# Shaping a minibinder against a cupin domain

The starting design is an 80-residue minibinder that lays an N-terminal loop and two helices against its target, a quercetin 2,3-dioxygenase C-terminal cupin domain-containing protein from Bacteroidota. All structures here come from modelling, and their effects on binding are computed rather than measured.

Target sequence: MIPQSKGKMFLSDERGLTQQDWYRSYQTFNFGNYYNNHKQPFSDLHVLNDDTLAAAQSIRMSVQEQTAVLLIPIVGAIGCRDHNGDHTMIEPGMVQLLALPARSGFQVNNPYKAEADLVNFLQLWVKTKNAANQLFNFDLSANRNQLTEIFRLGNTIGYMGQFDGRAEATLRVSKPGNALFAYVIEGAFEVQYRLMHARDGLVLWDLDETELEALSNNAIIMLIEIAPR

Starting design: RPSWFSADLLDWGGGPLTAAEVVAIYSEIINTLIDKVRRGRMTKARLLRYLDQMEENRPAFRRFAARFRAYVERQLPDIR

Backbone model:
Amino acid sequence: MIPQSKGKMFLSDERGLTQQDWYRSYQTFNFGNYYNNHKQPFSDLHVLNDDTLAAAQSIRMSVQEQTAVLLIPIVGAIGCRDHNGDHTMIEPGMVQLLALPARSGFQVNNPYKAEADLVNFLQLWVKTKNAANQLFNFDLSANRNQLTEIFRLGNTIGYMGQFDGRAEATLRVSKPGNALFAYVIEGAFEVQYRLMHARDGLVLWDLDETELEALSNNAIIMLIEIAPR
Amino acid sequence: RPSWFSADLLDWGGGPLTAAEVVAIYSEIINTLIDKVRRGRMTKARLLRYLDQMEENRPAFRRFAARFRAYVERQLPDIR
Repeated sequence: MIPQSKGKMFLSDERGLTQQDWYRSYQTFNFGNYYNNHKQPFSDLHVLNDDTLAAAQSIRMSVQEQTAVLLIPIVGAIGCRDHNGDHTMIEPGMVQLLALPARSGFQVNNPYKAEADLVNFLQLWVKTKNAANQLFNFDLSANRNQLTEIFRLGNTIGYMGQFDGRAEATLRVSKPGNALFAYVIEGAFEVQYRLMHARDGLVLWDLDETELEALSNNAIIMLIEIAPR
Repeated sequence: RPSWFSADLLDWGGGPLTAAEVVAIYSEIINTLIDKVRRGRMTKARLLRYLDQMEENRPAFRRFAARFRAYVERQLPDIR
């Protein structure tokens, strides 16, 4: 029996929450006015926010230090505007990396007009000095029941997969010593002897690889490989 | 609106899941775990620990926890 790796759960119900009539943000790590001593950033991964934004609305964010921001739409298309004002529209199956200088910002907008047309997206903020704006494309249906790379930023690599119930996968870290951060988007998974539900997080370290198994049909999980600090 | 997640309509989250939705979600998870125990891929003790974790951590599951424990015991009567 392979020993259980070191890890820490980030339960969906324990996330920070910012909520207005037109914007909701669930925060996995400490962010804004949310602080919990047990929710410190992991390595260079400082933000994992799960946001919902109303039709025709926009949200502006500021970064203090040089940061790569990965924007990942889950439901609906979103507009992304960087610090230079350059605008890109992205939809599920795309990731936008914005390379932001210190003390700059970006904006996300919901392009829809109908009041019921909310969007959902993830923001990942990775502290890094080596980034450039980049658009990534991926196709989960073409790669069903396996993990596929959805972005790459030096030693920080994002993966995502959509799985049938009971389907399994293994992810081997690409560089010795790297950690993995798992985030369930839909359904449930067993990851390295931990039960994860939708919108739970789990960081694993001191491992060469992890196993995962979908516990529900059409389950979706993201994993982020990142160098430890 | 495009979505890679089938027919998923967002709302502000927020309403509680219906009893039928909770039962459907957790039945699928628990039946998968039962099958893993039957195939020797997992111990019953680990399944019971997962039920304890779900009861502790998932408010929607709590009111059904006793029902699902009884179900697991009926499906795995002589397994430790």

In the binder's loop, W4 and F5 cover hydrophobic surface around target I74, P92 and F138, while W12 lies against target W22 to R24 and T52 to A54. Helix 1 crosses target L215 and pairs charges with R166, E190 and E213. Helix 2 rests on target L195 and H197.

Each variant is compared with the parent sequence, the best design up to that point. Changes always name binder residues, and the partners they touch belong to the target.

## The loop and its flanking helices

The first variant combines W4S, W12Q, D35Y and R58Y. Both tryptophans cover broad patches, while D35 and R58 form salt bridges with target R166 and D200. The result is a large predicted loss. The binder shifts, S4 touches only V75, Q12 grazes R24, and both bridges disappear. Stripping away so much hydrophobic surface is a likely cause, though the lost charges may contribute.

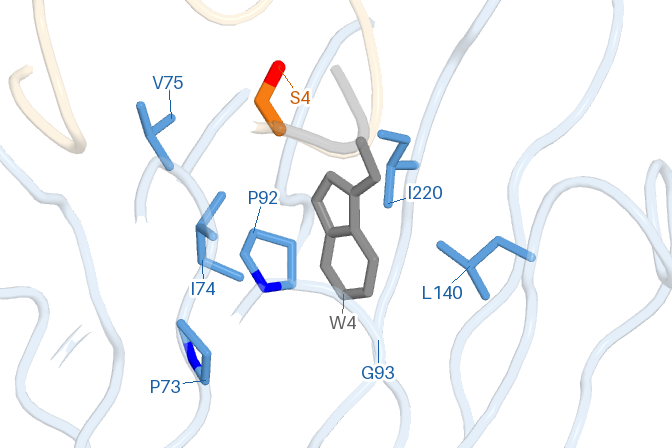
W4S near target P92, G93 and L140, with the old side chain gray, the new one orange and target residues blue. Dashes in these pictures mark polar contacts in a single prediction; the discussion ignores those that don't recur across predictions.

Next come R1L, F5I, M42N and Y50H. R1 pairs with target D117, F5 touches I74 and I185, M42 skims E190, and Y50 hydrogen-bonds to it. Predicted binding is about unchanged, and the parent sequence stays. L1 still lies against Y112 and D117, I5 keeps I74, and both N42 and H50 hydrogen-bond to E190. The replacements seem to do enough of the old jobs.

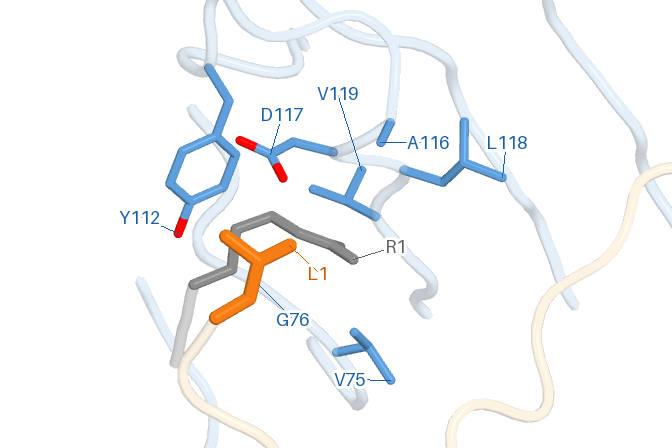
R1L beside target G76, Y112 and D117.

W12K, K36E, R41H and R46F alter the tryptophan beside target W22, K36's bridges to E190 and E213, R41's bridge to E168, and R46's faint contact with Y193. A large loss is predicted, and the binder cannot be placed reliably. Lysine probably replaces a broad ring poorly, and E36 would face two other acids.

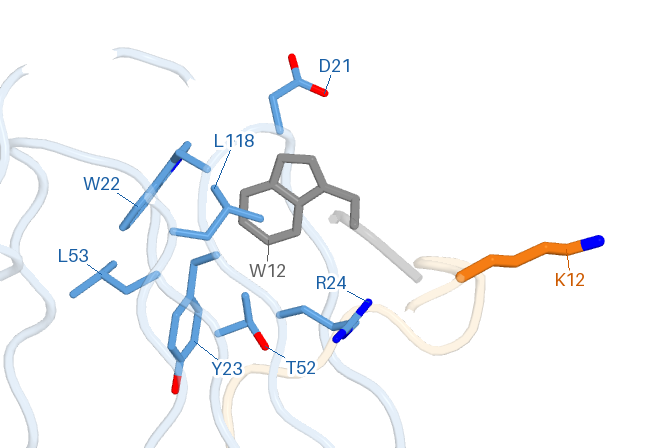
W12K near target W22, Y23 and R24, with the variant overlaid on the parent's pose.

Another variant carries F5Y, I29V, Y50F and Q53Y. F5 touches target I74, I29 meets A188 and L215, Y50 bonds to E190 and the Y193 backbone, and Q53 has no regular partner. This brings a large predicted loss. Y5 leaves I74, V29 barely reaches its neighbors, and Y53 finds L11. F50, lacking a hydroxyl, loses both hydrogen bonds, which plausibly accounts for part of the cost.

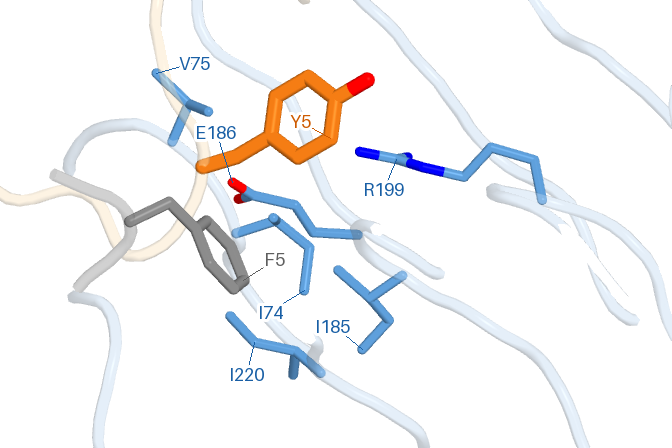
F5Y among target I74, V75, I185, E186 and R199.

F5E, T32R, R46E and N57Y replace residues touching target I74, L215, Y193 (lightly) and L11, respectively. The prediction is a large loss, with no dependable binding arrangement. One suspect is E5, since burying a charge against hydrophobic side chains means shedding water with little in return.

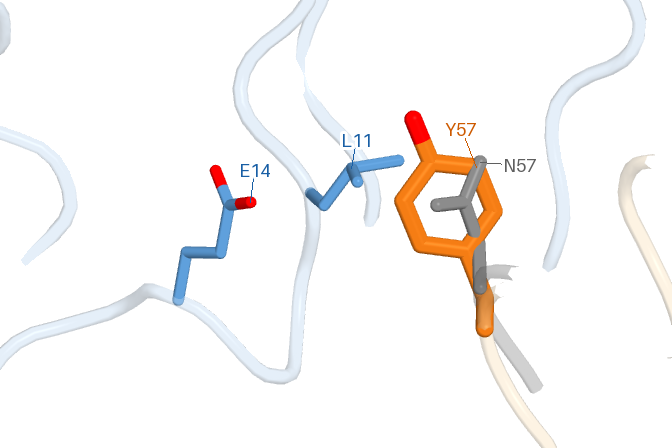
N57Y near target L11 and E14, with the variant overlaid on the parent's pose.

The next set is L10D, E28L, D35Q and M54V. L10 lies against target V75 and L118, E28 bonds to the N217 backbone, D35 pairs with R166, and M54 covers L195 and H197. Together they give a large predicted loss. The pose is uncertain, but an acid on a hydrophobic patch and a leucine unable to hydrogen-bond are both plausible mismatches.

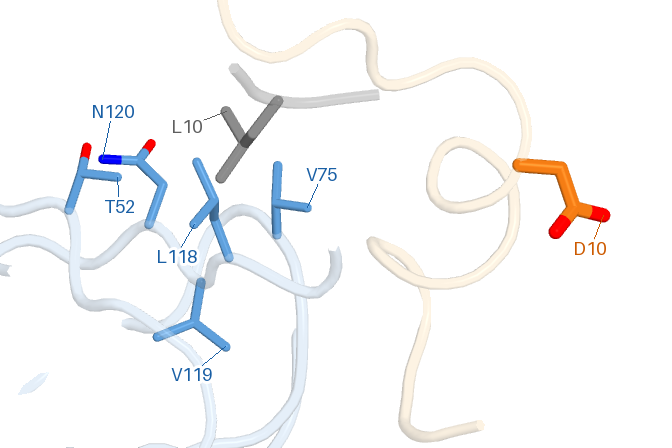
L10D near target V75, L118 and N120, with the variant overlaid on the parent's pose.

## The helices and the charged surface

Y26Q, E28D, D35E and K36R all fall in helix 1. Binder Y26 touches target H197, E28 meets S216 and N217, and D35 and K36 bridge to R166, E190 and E213. A large predicted loss follows, without a trustworthy pose. Every charge is conserved, so side-chain reach or the missing aromatic ring may be what matters.

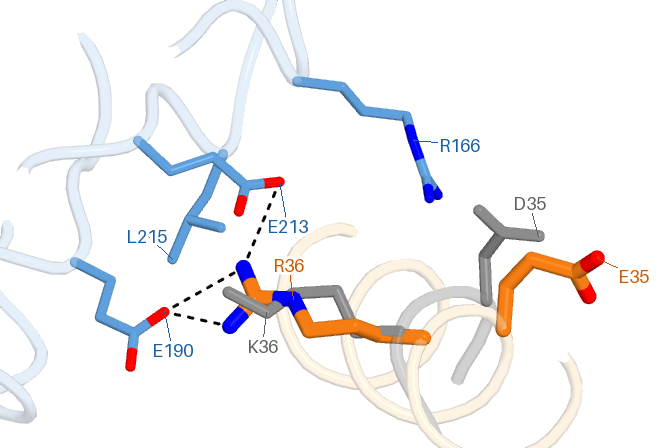
K36R and D35E beside target R166, E190 and E213.

With D11N, Y50K, R58E and P59F, the main contacts at stake are Y50's with target E190 and L195, and R58's with H197 and D200. D11 only brushes R24 and L118, as P59 does D13. The predicted loss is large, and the placement is unresolved. E58 may repel D200, while K50 gives up a flat packing surface.

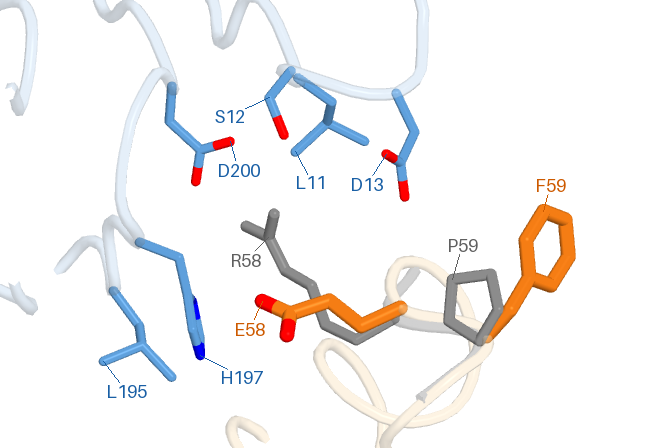
R58E and P59F near target D13, H197 and D200, with the variant overlaid on the parent's pose.

## The surfaces around target V75 and L215

R1Y, A7R, I29V and T32F span two patches. R1 pairs with target D117, A7 has no lasting contact, and I29 and T32 both touch L215, with T32 also bonding to its backbone. The outcome is a predicted gain, and all four changes enter the parent sequence. Y1 trades the salt bridge for added packing on V75 and G76, keeping a hydrogen bond to the L118 backbone. F32 spreads over G165, R166, L215 and S216, while V29 keeps L215 and R7 skims E186. Broader coverage by the two rings is a reasonable explanation, although neither is tested alone.

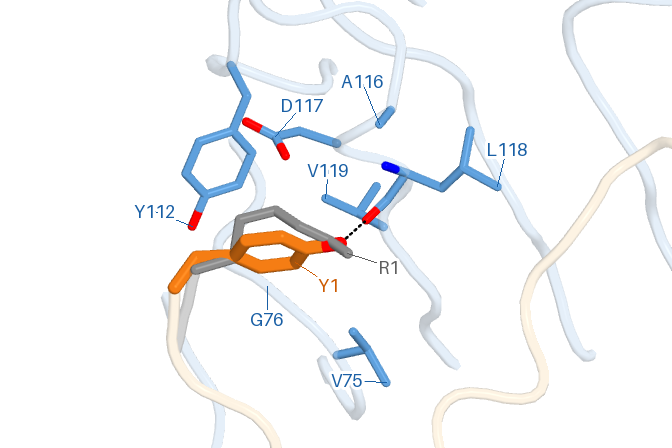
R1Y among target V75, G76, Y112, D117 and L118.

On this parent sequence come F32Y, D35N, K36F and R39T. F32 covers the L215 patch, D35 pairs with target R166, K36 with E190 and E213, and R39 with E213. The variant shows a large predicted loss. Y32 stays on the patch and F36 leans on R166, but N35 and T39 find no stable partners. Dismantling the salt-bridge network probably outweighs the new packing.

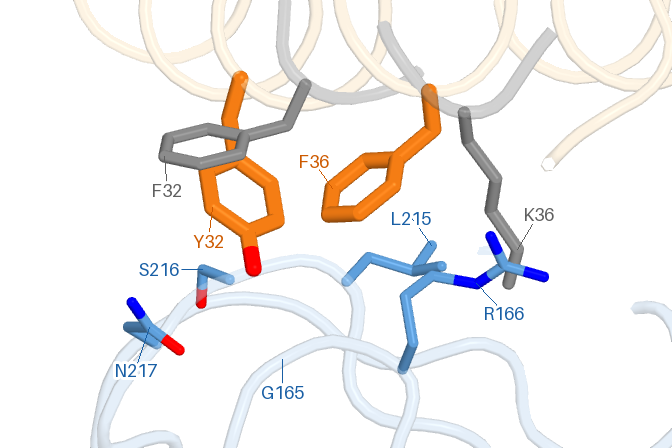
F32Y and K36F near target R166, L215 and N217, with the parent overlaid on the new pose.

P2K, W4L, F5I and G14N revisit the loop. P2 bonds through its backbone to target G76, W4 spreads from I74 to F138 and M160, F5 covers I74 and I185, and G14 has no regular partner. A gain is predicted, and all four are carried forward. K2 adds a bond to the P92 backbone, and N14 adds one to target Y26. L4 and I5 touch fewer residues but both keep I74. Smaller hydrophobic side chains apparently suffice here, and the added bonds may help.

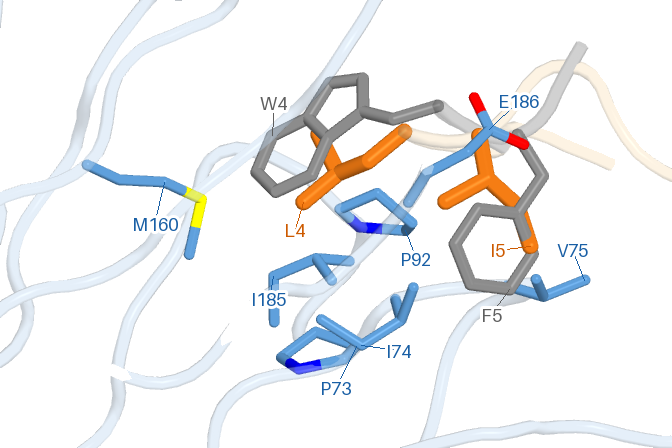
W4L and F5I beside target I74, V75, P92 and E186.

V29I, F32W, L33W and Y50W enlarge three residues on target L215 and the tyrosine bonded to E190. This produces a large predicted loss. I29 moves to A188 and L195, W32 keeps only R166 and L215, and W33 scarcely reaches L215. W50 loses both hydrogen bonds, and binder E28 lets go of S216 and N217. The combined bulk likely keeps the helices from seating closely.

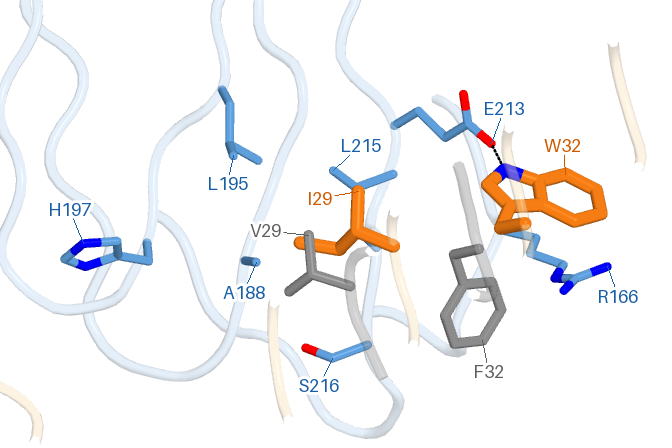
F32W and V29I near target R166, A188, L195 and L215.

N14S, Y26R, V29K and F32M affect N14's bond to target Y26, binder Y26's contact with H197, and the pair covering L215. The result is a large predicted loss. The pose shifts, with K29 bridging to E190 and E213 and R26 meeting L195. S14 loses its partner, M32 only grazes R166, and binder L33 leaves L215. New salt bridges seem a poor exchange for that hydrophobic cluster.

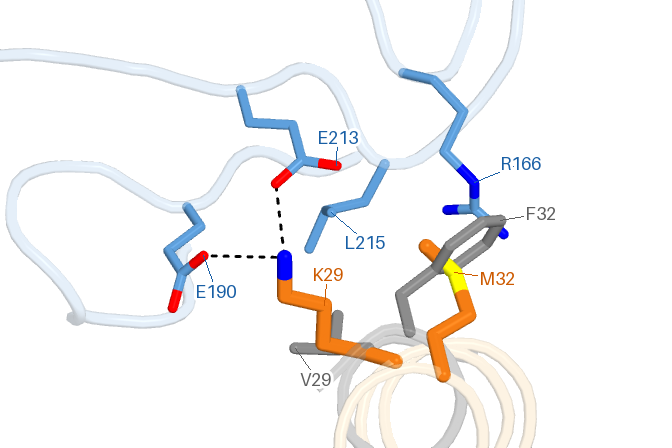
V29K and F32M near target R166, E190, E213 and L215, with the parent overlaid on the new pose.

## The loop near target R24 and L118

In the variant with L10V, N14A, Y26L and N57L, the outgoing L10 lightly touches target L118, N14 bonds to target Y26, binder Y26 meets H197, and N57 meets L11. A large loss is predicted. V10 actually gains packing, but A14 loses the hydrogen bond, L26 leaves H197, and L57 makes only faint contacts. Binder W12 also loses its backbone bond to R24. These scattered losses may add up.

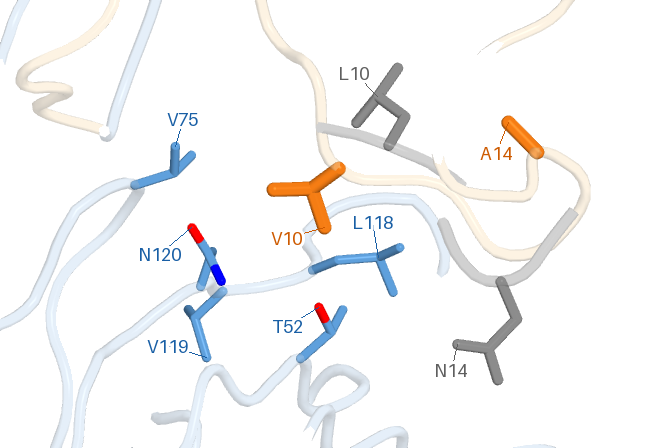
L10V and N14A with target T52, V75, L118 and N120, the parent overlaid on the new pose.

Y1F, N14M, V29I and R39K change residues that bond to the target L118 backbone, bond to target Y26, touch L215 and pair with E213, respectively. They give a predicted loss, though a less severe one. F1 keeps its packing, but both hydrogen bonds go, as does binder W12's bond to R24. I29 switches to A188, and K39 sits near the like-charged R166 without its bridge. Several missing polar contacts probably share the blame, since the L118 bond was also absent in the neutral R1L variant.

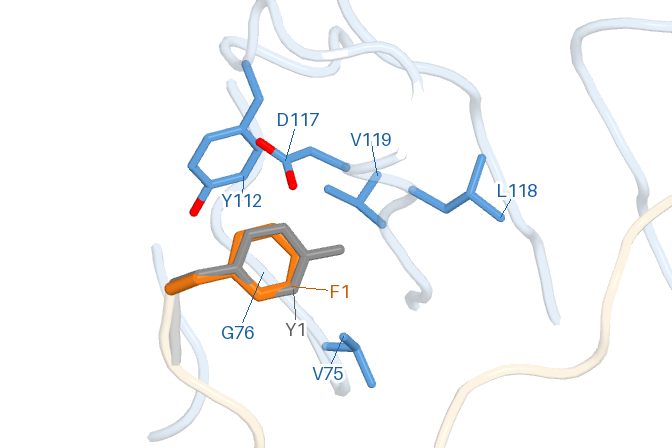
Y1F beside target V75, Y112, D117 and L118.

L10F, D11E, N14H and E28Y come next. L10 and D11 skim target L118, N14 bonds to target Y26, and E28 holds S216 and N217. The prediction is a large loss. F10 gains contacts with T52, V75 and N120, yet H14 has no steady partner, Y28 only brushes L215, and binder W12's bond to R24 is again missing. Extra packing at position 10 seems unable to offset the lost hydrogen bonds.

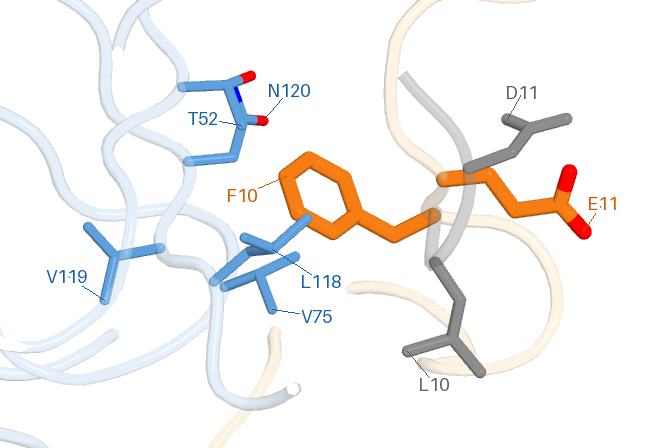
L10F and D11E near target T52, V75 and L118, with the parent overlaid on the new pose.

## The polar surface from target E190 to D200

R7K, Y26M, R46D and R58Y involve R7's backbone bond to target E186, binder Y26 and R58 against H197, R46 against Y193, and R58's bridge to D200. The variant has a large predicted loss and no reliable pose, so contacts cannot explain it. Disturbing both partners of H197 along with the salt bridge is one possibility.

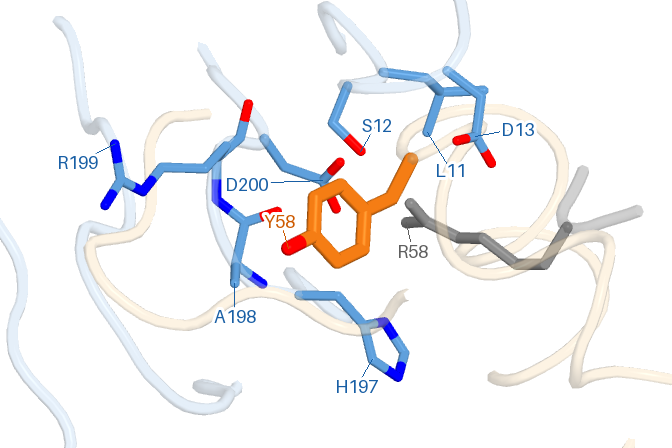
R58Y near target L11, H197 and D200, with the variant overlaid on the parent's pose.

K36H, R39W, M42Y and R46L replace two residues bridging to target E213, one skimming E190 and one resting on Y193. A large predicted loss results. H36 and Y42 hydrogen-bond to E213 and E190, W39 lies against R166, and L46 loses contact. Neutral hydrogen bonds appear to be weak substitutes for positive charges beside these acids.

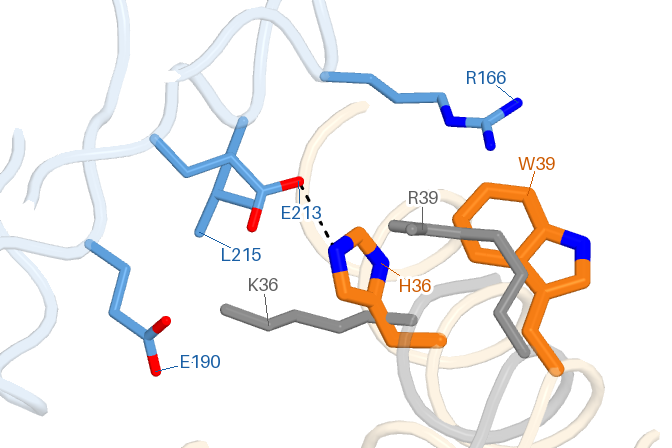
K36H and R39W beside target R166, E190 and E213.

## The interface as a whole

The best design overall, a predicted gain over the start, carries R1Y, P2K, W4L, F5I, A7R, G14N, I29V and T32F.

Final sequence: YKSLISRDLLDWGNGPLTAAEVVAIYSEVINFLIDKVRRGRMTKARLLRYLDQMEENRPAFRRFAARFRAYVERQLPDIR

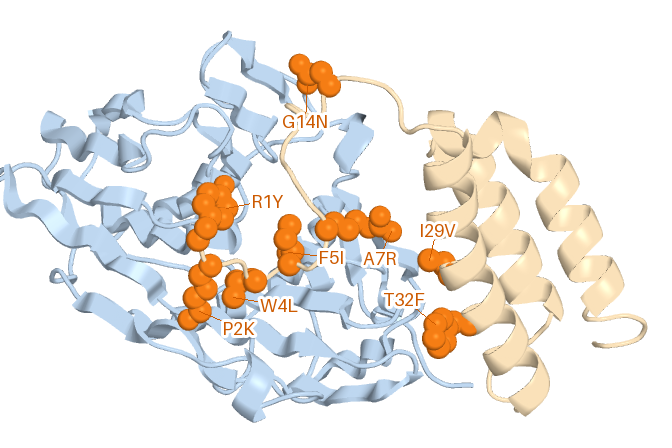
The final complex, with the target pale blue, the binder pale orange and side chains that differ from the start as orange spheres.

Because the changes come in groups, preferences at single positions are inferences. In the binder's loop, the predictions favor tyrosine at 1, lysine at 2, and hydrophobic residues at 4 and 5, where leucine and isoleucine are enough to cover target I74. They also favor keeping the broad ring of W12, with asparagine at 14 to reach target Y26.

Along the helices, they favor V29, F32 and L33 clustered on target L215, with E28 bonding to the N217 backbone. Around this cluster, charges do best when complementary: D35 for target R166, K36 and R39 for the E190 and E213 pair, and R58 for D200. Binder position 26 suits a tyrosine against H197, and position 50 a ring that can hydrogen-bond to E190.

The predictions disfavor charged or small polar residues on the hydrophobic patches, several enlarged side chains crowded around target L215, and the removal or reversal of the helices' paired charges.